Substitutions in an antibody Fv against an Aeribacillus YlbE-like protein

Target, the YlbE-like protein or possibly one domain of it: MRKDLYLYIQQNPLLKQYIREKPYWYRTLTRHPEFLEKMEISMANDYYLTLPHKIEKFSNSIQMMSMMLAMLQAFREN

Starting Fv: VH: EVKLVESEGGLVQPGSSMKFSCTASGFVFFLAYMAWVRQVPGKGLEWVANINADGNETDYLDSLKSRFIISRDNAKNILYLQMSSLKSEDTATYYCARIMYNGAFKYWGQGTTLTVSS VL: DIVMTQSQKFMSTSVGDRVSVTCKASQNIDDYLAWYQQKPGQSPKALIYSASTRQSGVPDRFTGSGSGTDFTLTINNVQSEDLAYFCQQVYSLPLTFGGGTKLEIK

The site is mostly helical. VH Val28, Phe30 and Leu31 cover a patch that includes target Leu14, Leu15, Ile41 and Met43, while VH Tyr101 lies against target Asp4, Leu5, Tyr8 and Leu36. VH Arg98 and Lys106 form salt bridges with target Glu40 and Glu37, respectively.

Numbering is sequential along each chain, and antibody residues are marked VH or VL. All structures and binding effects here are model predictions, not experimental findings. Each mutant is built on and compared with the working design, the best so far.

If VH R98K and VH Y107F go into the binder, is the predicted complex more or less stable?

Result: Less stable. In CDR-H3, VH Lys98 pairs with target Glu37 instead of Glu40, and VH Phe107, lacking a hydroxyl, loses the hydrogen bond to Glu37 and most of its packing there. The pose shifts, and VH Met100 also leaves Glu37. Either substitution could be responsible, and the starting Fv remains the working design.

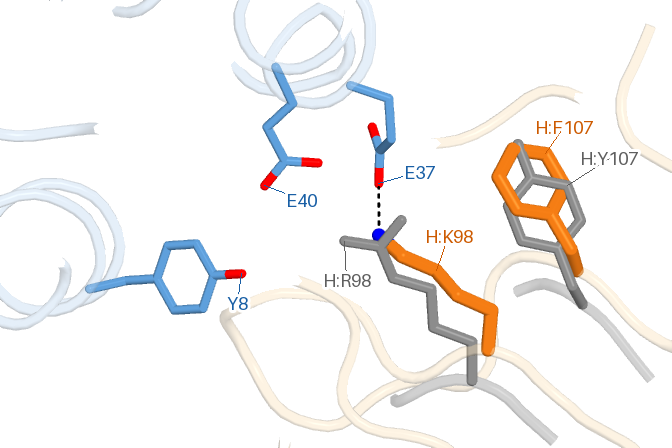
VH R98K and Y107F, with old side chains gray, new ones orange, and target Tyr8, Glu37 and Glu40 blue. Only one of the repeated predictions is pictured each time, with dashes for its possible hydrogen bonds; the description keeps to bonds found in a majority of the models.

What do VH L31K and VL D31N do to the predicted strength of the complex?

Result: They weaken it greatly, leaving no reliable pose. VH Leu31, in CDR-H1, packs against target Leu15 and Glu40, and its backbone hydrogen-bonds to Tyr8. VL Asp31 has no lasting contact. A charged lysine may suit this partly hydrophobic spot poorly, but the two effects cannot be separated.

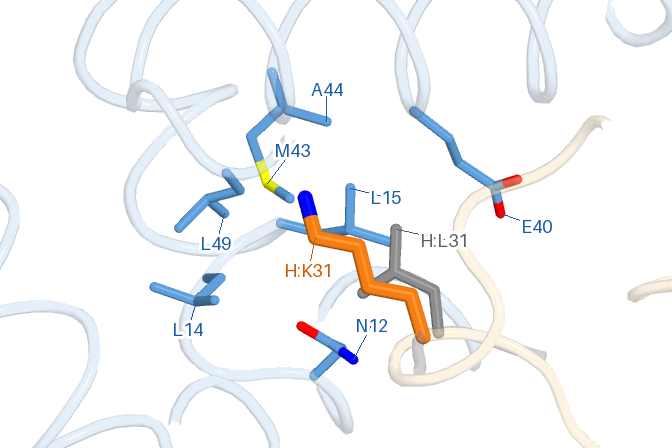
VH L31K near target Leu14, Leu15, Glu40 and Met43.

After VH R98G and VH Y101H, how well is the Fv predicted to bind?

Result: Probably far less well, and its placement becomes uncertain. Glycine removes the salt bridge to target Glu40, while histidine offers a smaller, more polar ring to Leu5, Tyr8 and Leu36. Either loss could matter.

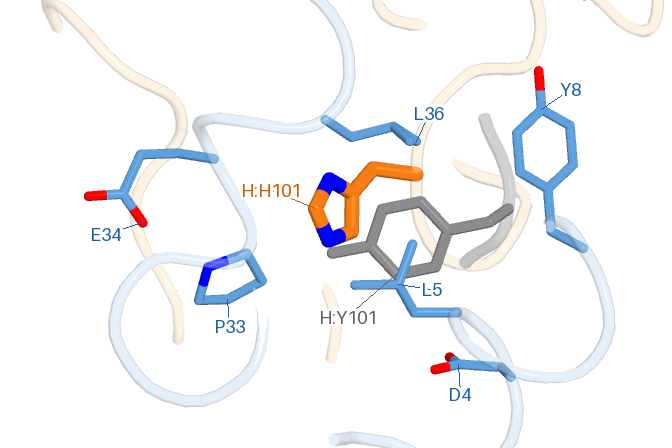
VH Y101H near target Asp4, Leu5, Tyr8 and Leu36.

With VL V90T, is the modelled complex more or less stable?

Result: More stable. Neither side chain at this CDR-L3 position keeps contact with the target, so the effect is presumably indirect. The pose shifts: VH Tyr33 now packs against target Tyr8, VH Arg98 adds a salt bridge to Glu37, and VL Asp31 pairs with Arg2. This mutant becomes the working design.

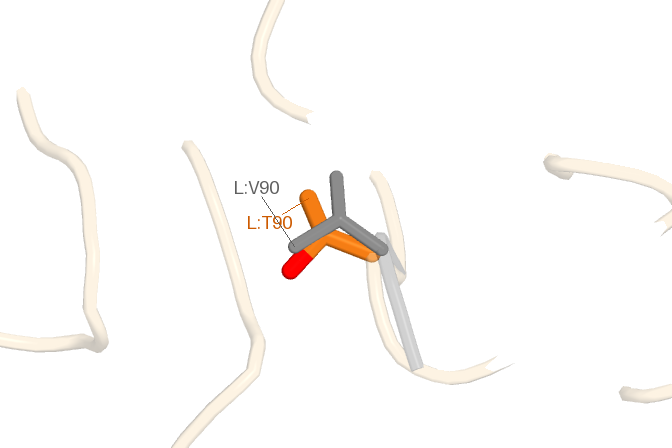
VL V90T, with no target residue close enough to draw.

What does VH D54M do to the predicted strength of the complex?

Result: Nothing notable. VH Asp54, in CDR-H2, has no regular partner, whereas the longer, nonpolar methionine reaches target Gln63 and Met67. Framework VH Ala75 also meets Gln73. The added contact brings no clear gain, so the substitution is not kept here.

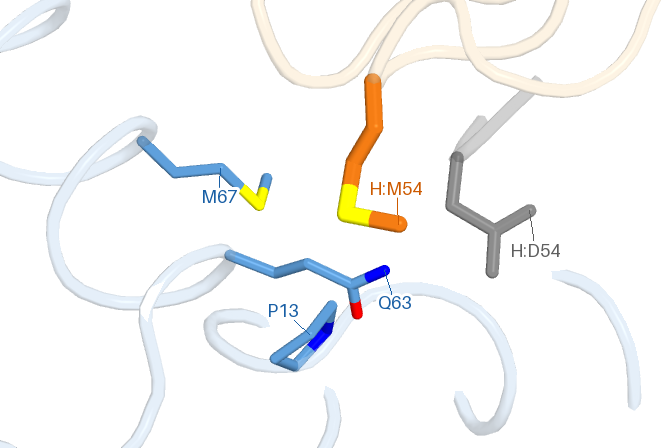
VH D54M near target Pro13, Gln63 and Met67.

After VH A32R, how well is the Fv expected to bind?

Result: Probably far less well, with no dependable pose. VH Ala32, in CDR-H1, only grazes target Tyr8. Although target glutamates lie nearby, there may be no room for a long, charged side chain.

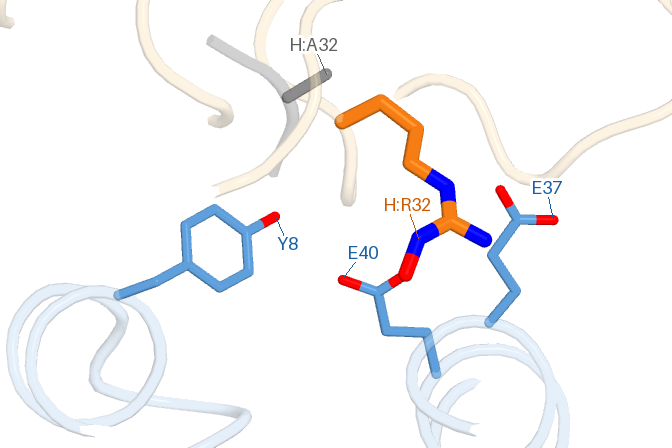
VH A32R near target Tyr8, Glu37 and Glu40.

If VH R98F goes in, is the predicted complex more or less stable?

Result: Much less stable, and no pose is convincing. In the working design, VH Arg98 bridges target Glu37 and Glu40 and hydrogen-bonds to Tyr8. Phenylalanine has neither the charge nor the hydrogen-bond donors, which likely explains the loss.

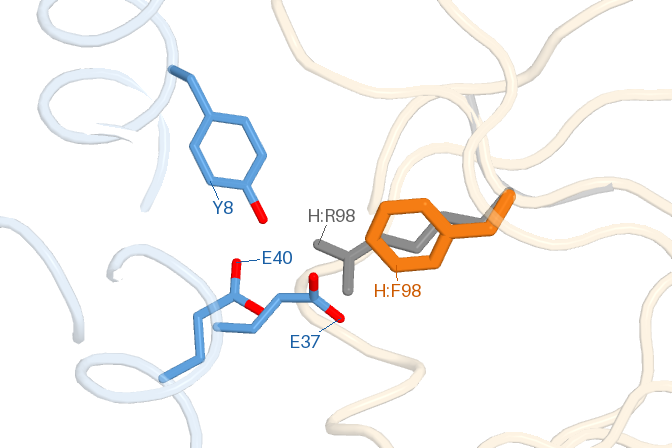
VH R98F near target Tyr8, Glu37 and Glu40.

What do VH M100D and VL Y49L do to the modelled strength of the complex?

Result: They weaken it greatly. VH Met100 packs against target Glu37, but aspartate only brushes Leu36. The framework substitution in VL gives up light contact with Pro33 and Glu34. As the pose moves, VL Tyr32 meets target Asp4, but the hydrogen bonds from VH Arg98 to Tyr8 and VL Ser50 to Arg2 disappear. Repulsion between the new aspartate and Glu37 is plausible, though neither substitution is tested alone.

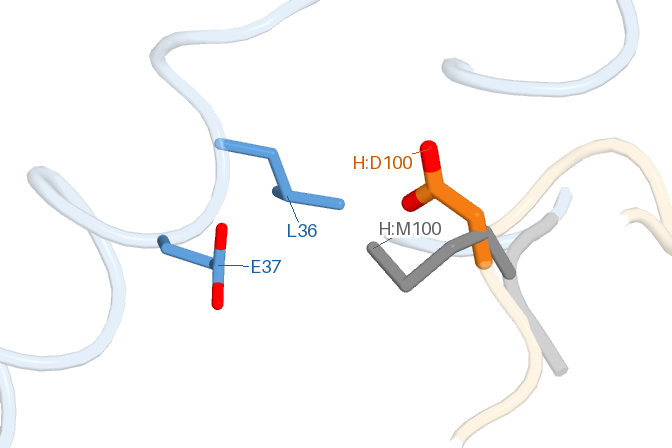
VH M100D near target Leu36 and Glu37.

After VH R98Y and VH Y101I, how well is the Fv predicted to bind?

Result: Probably far less well, without a trustworthy pose. Tyrosine cannot replace the arginine's salt bridges, and branched isoleucine lacks the flat ring that lies against target Leu5, Tyr8 and Leu36. Their separate costs are unknown.

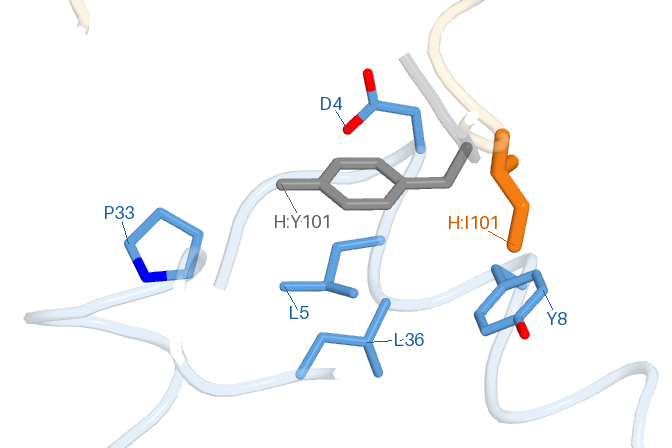
VH Y101I near target Asp4, Leu5, Tyr8 and Leu36.

With VH Y33L and VH Y101G, is the computed complex more or less stable?

Result: Much less stable, and the Fv cannot be placed reliably. VH Tyr33, in CDR-H1, packs against target Tyr8 and hydrogen-bonds to Gln11, a bond leucine's side chain cannot make. Glycine removes the ring of VH Tyr101 altogether. The pair does not show which loss matters.

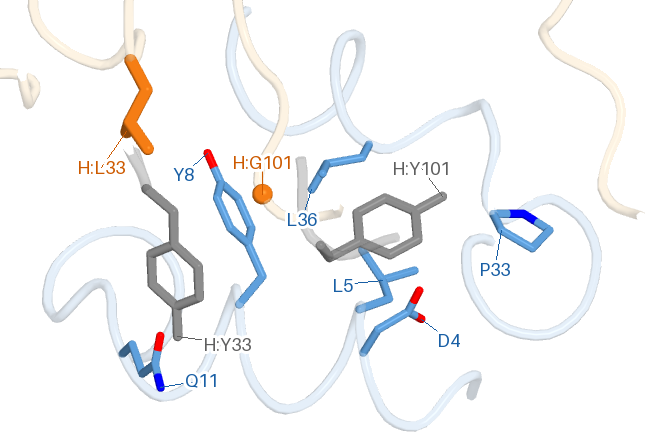
VH Y33L and Y101G near target Leu5, Tyr8, Gln11 and Leu36.

What does VH R98A do to the predicted strength of the complex?

Result: It weakens it greatly, and the pose becomes uncertain. Small alanine fares like bulky phenylalanine, which suggests that the problem is losing the arginine's charge and hydrogen bonding at target Glu37, Glu40 and Tyr8.

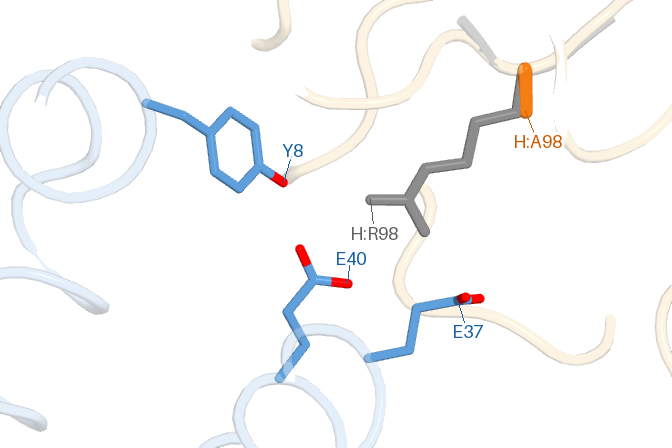
VH R98A near target Tyr8, Glu37 and Glu40.

After VH Y107V, how well is the Fv expected to bind?

Result: Probably far less well, with no settled pose. VH Tyr107 both packs against target Glu37 and hydrogen-bonds to it. Valine has no hydroxyl and is likely too short to supply the packing.

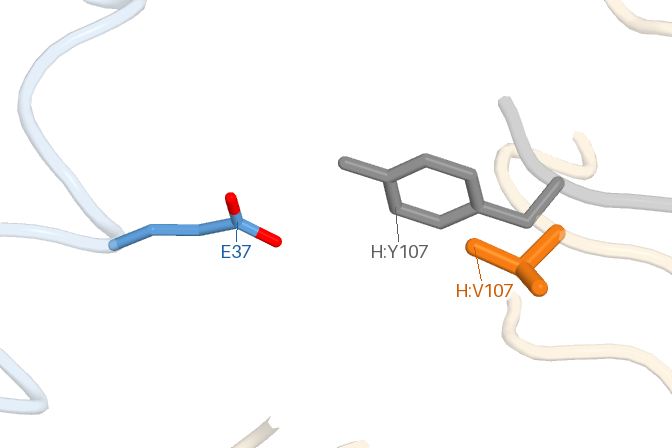
VH Y107V near target Glu37.

If VH A32P goes in, is the modelled complex more or less stable?

Result: Much less stable. Proline grazes target Tyr8 as alanine does, but the pose shifts. VH Arg98 gains packing against Glu37, while VH Leu31 loses its backbone hydrogen bond to Tyr8 and VH Tyr33 leaves Tyr8 and Gln11. Proline may distort the loop. Together with the arginine mutant, this suggests a position with little tolerance for change.

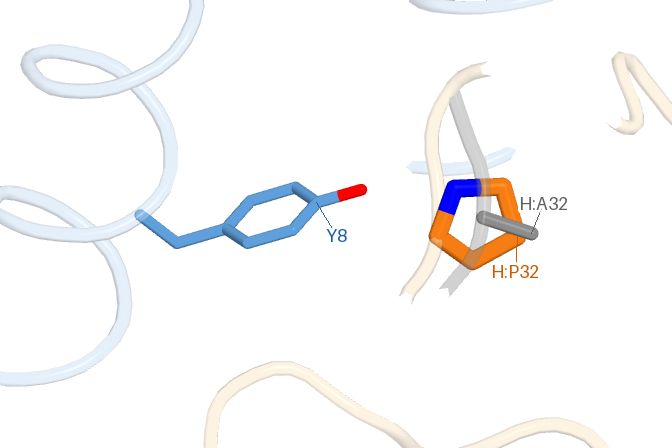
VH A32P near target Tyr8.

What does VH L31Y do to the computed strength of the complex?

Result: It weakens it greatly, leaving no credible pose. In the working design, VH Leu31 sits among target Leu15, Glu40 and Met43. An aromatic ring may be too large for that space and could displace the backbone from Tyr8.

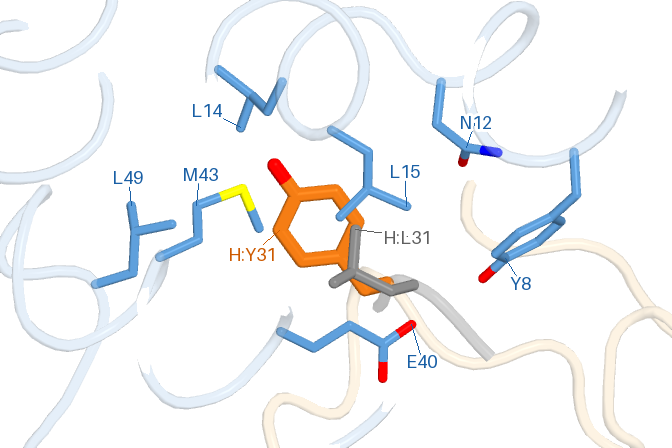
VH L31Y near target Tyr8, Leu15, Glu40 and Met43.

After VH Y101S, how well is the Fv predicted to bind?

Result: Probably far less well, and its position is unresolved. Serine keeps a hydroxyl but cannot span target Asp4, Leu5, Tyr8 and Leu36. This single substitution points to the importance of the broad ring, consistent with the double mutants carrying histidine, isoleucine or glycine here.

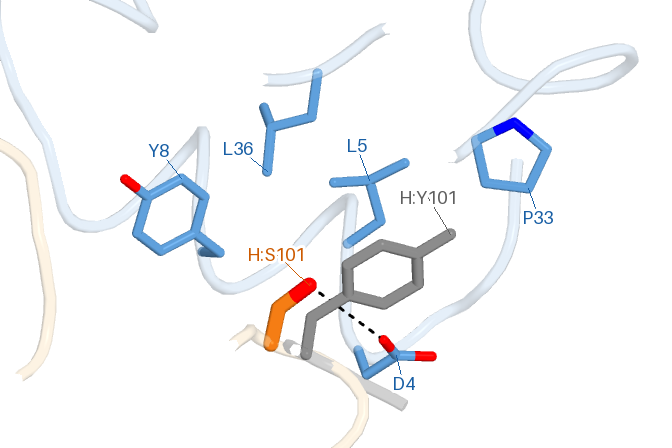
VH Y101S near target Asp4, Leu5, Tyr8 and Leu36.

With VH Y107L, is the predicted complex more or less stable?

Result: Much less stable, with no firm pose. Leucine is longer than valine but still cannot hydrogen-bond to target Glu37. Since the mutant containing phenylalanine also loses ground, the position appears to favor a ring and hydroxyl together.

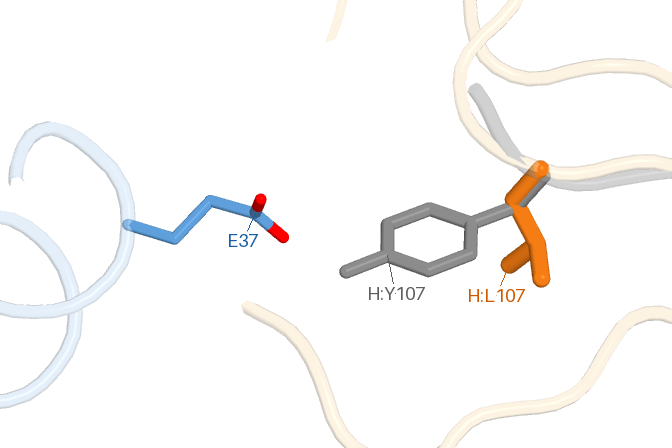
VH Y107L near target Glu37.

What do VH L31V and VH D54M do to the modelled strength of the complex?

Result: They strengthen it. VH Val31 keeps the backbone hydrogen bond to target Tyr8 and the packing against Leu15 and Glu40, while exchanging Met43 for Asn12. VH Met54 meets Pro13 and Gln63, and VL Asp31 loses its salt bridge to Arg2. Because D54M alone changes little, the gain may come from a better fit of the compact valine or from the combination. Both substitutions join the working design.

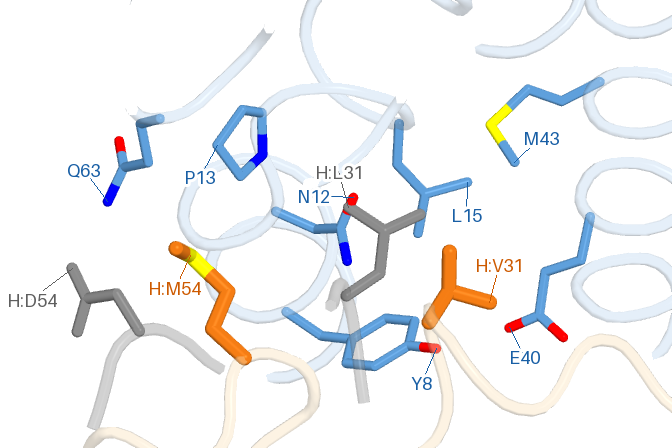
VH L31V and D54M near target Tyr8, Asn12, Pro13, Leu15 and Gln63.

After VH Y33N, how well is the Fv expected to bind?

Result: Probably better than before. The smaller asparagine gives up the hydrogen bond to target Gln11 and only skims Tyr8, and VH Lys106 loses some packing against Glu37. These contacts do not explain the gain. The substitution is kept.

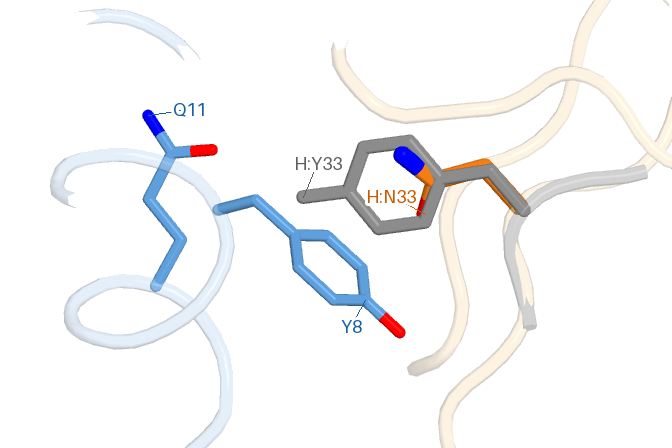
VH Y33N near target Tyr8 and Gln11.

This last mutant is the best overall, combining VL V90T with VH L31V, Y33N and D54M. It has a confidently modelled interface and is predicted to bind far better than the starting Fv.

Final Fv: VH: EVKLVESEGGLVQPGSSMKFSCTASGFVFFVANMAWVRQVPGKGLEWVANINAMGNETDYLDSLKSRFIISRDNAKNILYLQMSSLKSEDTATYYCARIMYNGAFKYWGQGTTLTVSS VL: DIVMTQSQKFMSTSVGDRVSVTCKASQNIDDYLAWYQQKPGQSPKALIYSASTRQSGVPDRFTGSGSGTDFTLTINNVQSEDLAYFCQQTYSLPLTFGGGTKLEIK

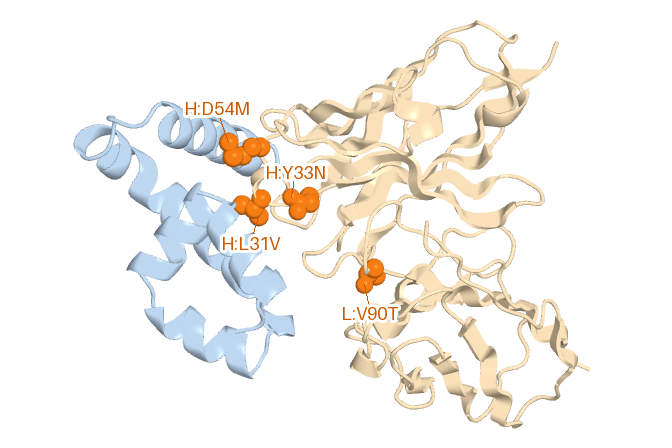
The final complex, with the target pale blue, the Fv pale orange, and side chains that differ from the start as orange spheres.

Against this target, the predictions favor arginine at VH 98, bridging target Glu37 and Glu40 and hydrogen-bonding to Tyr8. VH Met100, Lys106 and Tyr107 also gather around Glu37, with tyrosine preferred at VH 107 over aliphatic side chains. VH 101 appears to need a broad aromatic ring against target Asp4, Leu5, Tyr8 and Leu36.

On the hydrophobic patch, the favored design keeps VH Val28 and Phe30 and has a compact aliphatic side chain at VH 31, whose backbone bonds to target Tyr8. Methionine at VH 54, favored only in combination with that valine, reaches target Pro13, Gln63 and Met67. Asparagine at VH 33 and threonine at VL 90 are preferred despite little or no direct contact.

The predictions argue against removing the charge at VH 98, shrinking VH 101 or 107, putting tyrosine at VH 31, and replacing VH Ala32 with arginine or proline. Lysine at VH 31 and aspartate at VH 100 also look unfavorable, though each is seen only in a double mutant.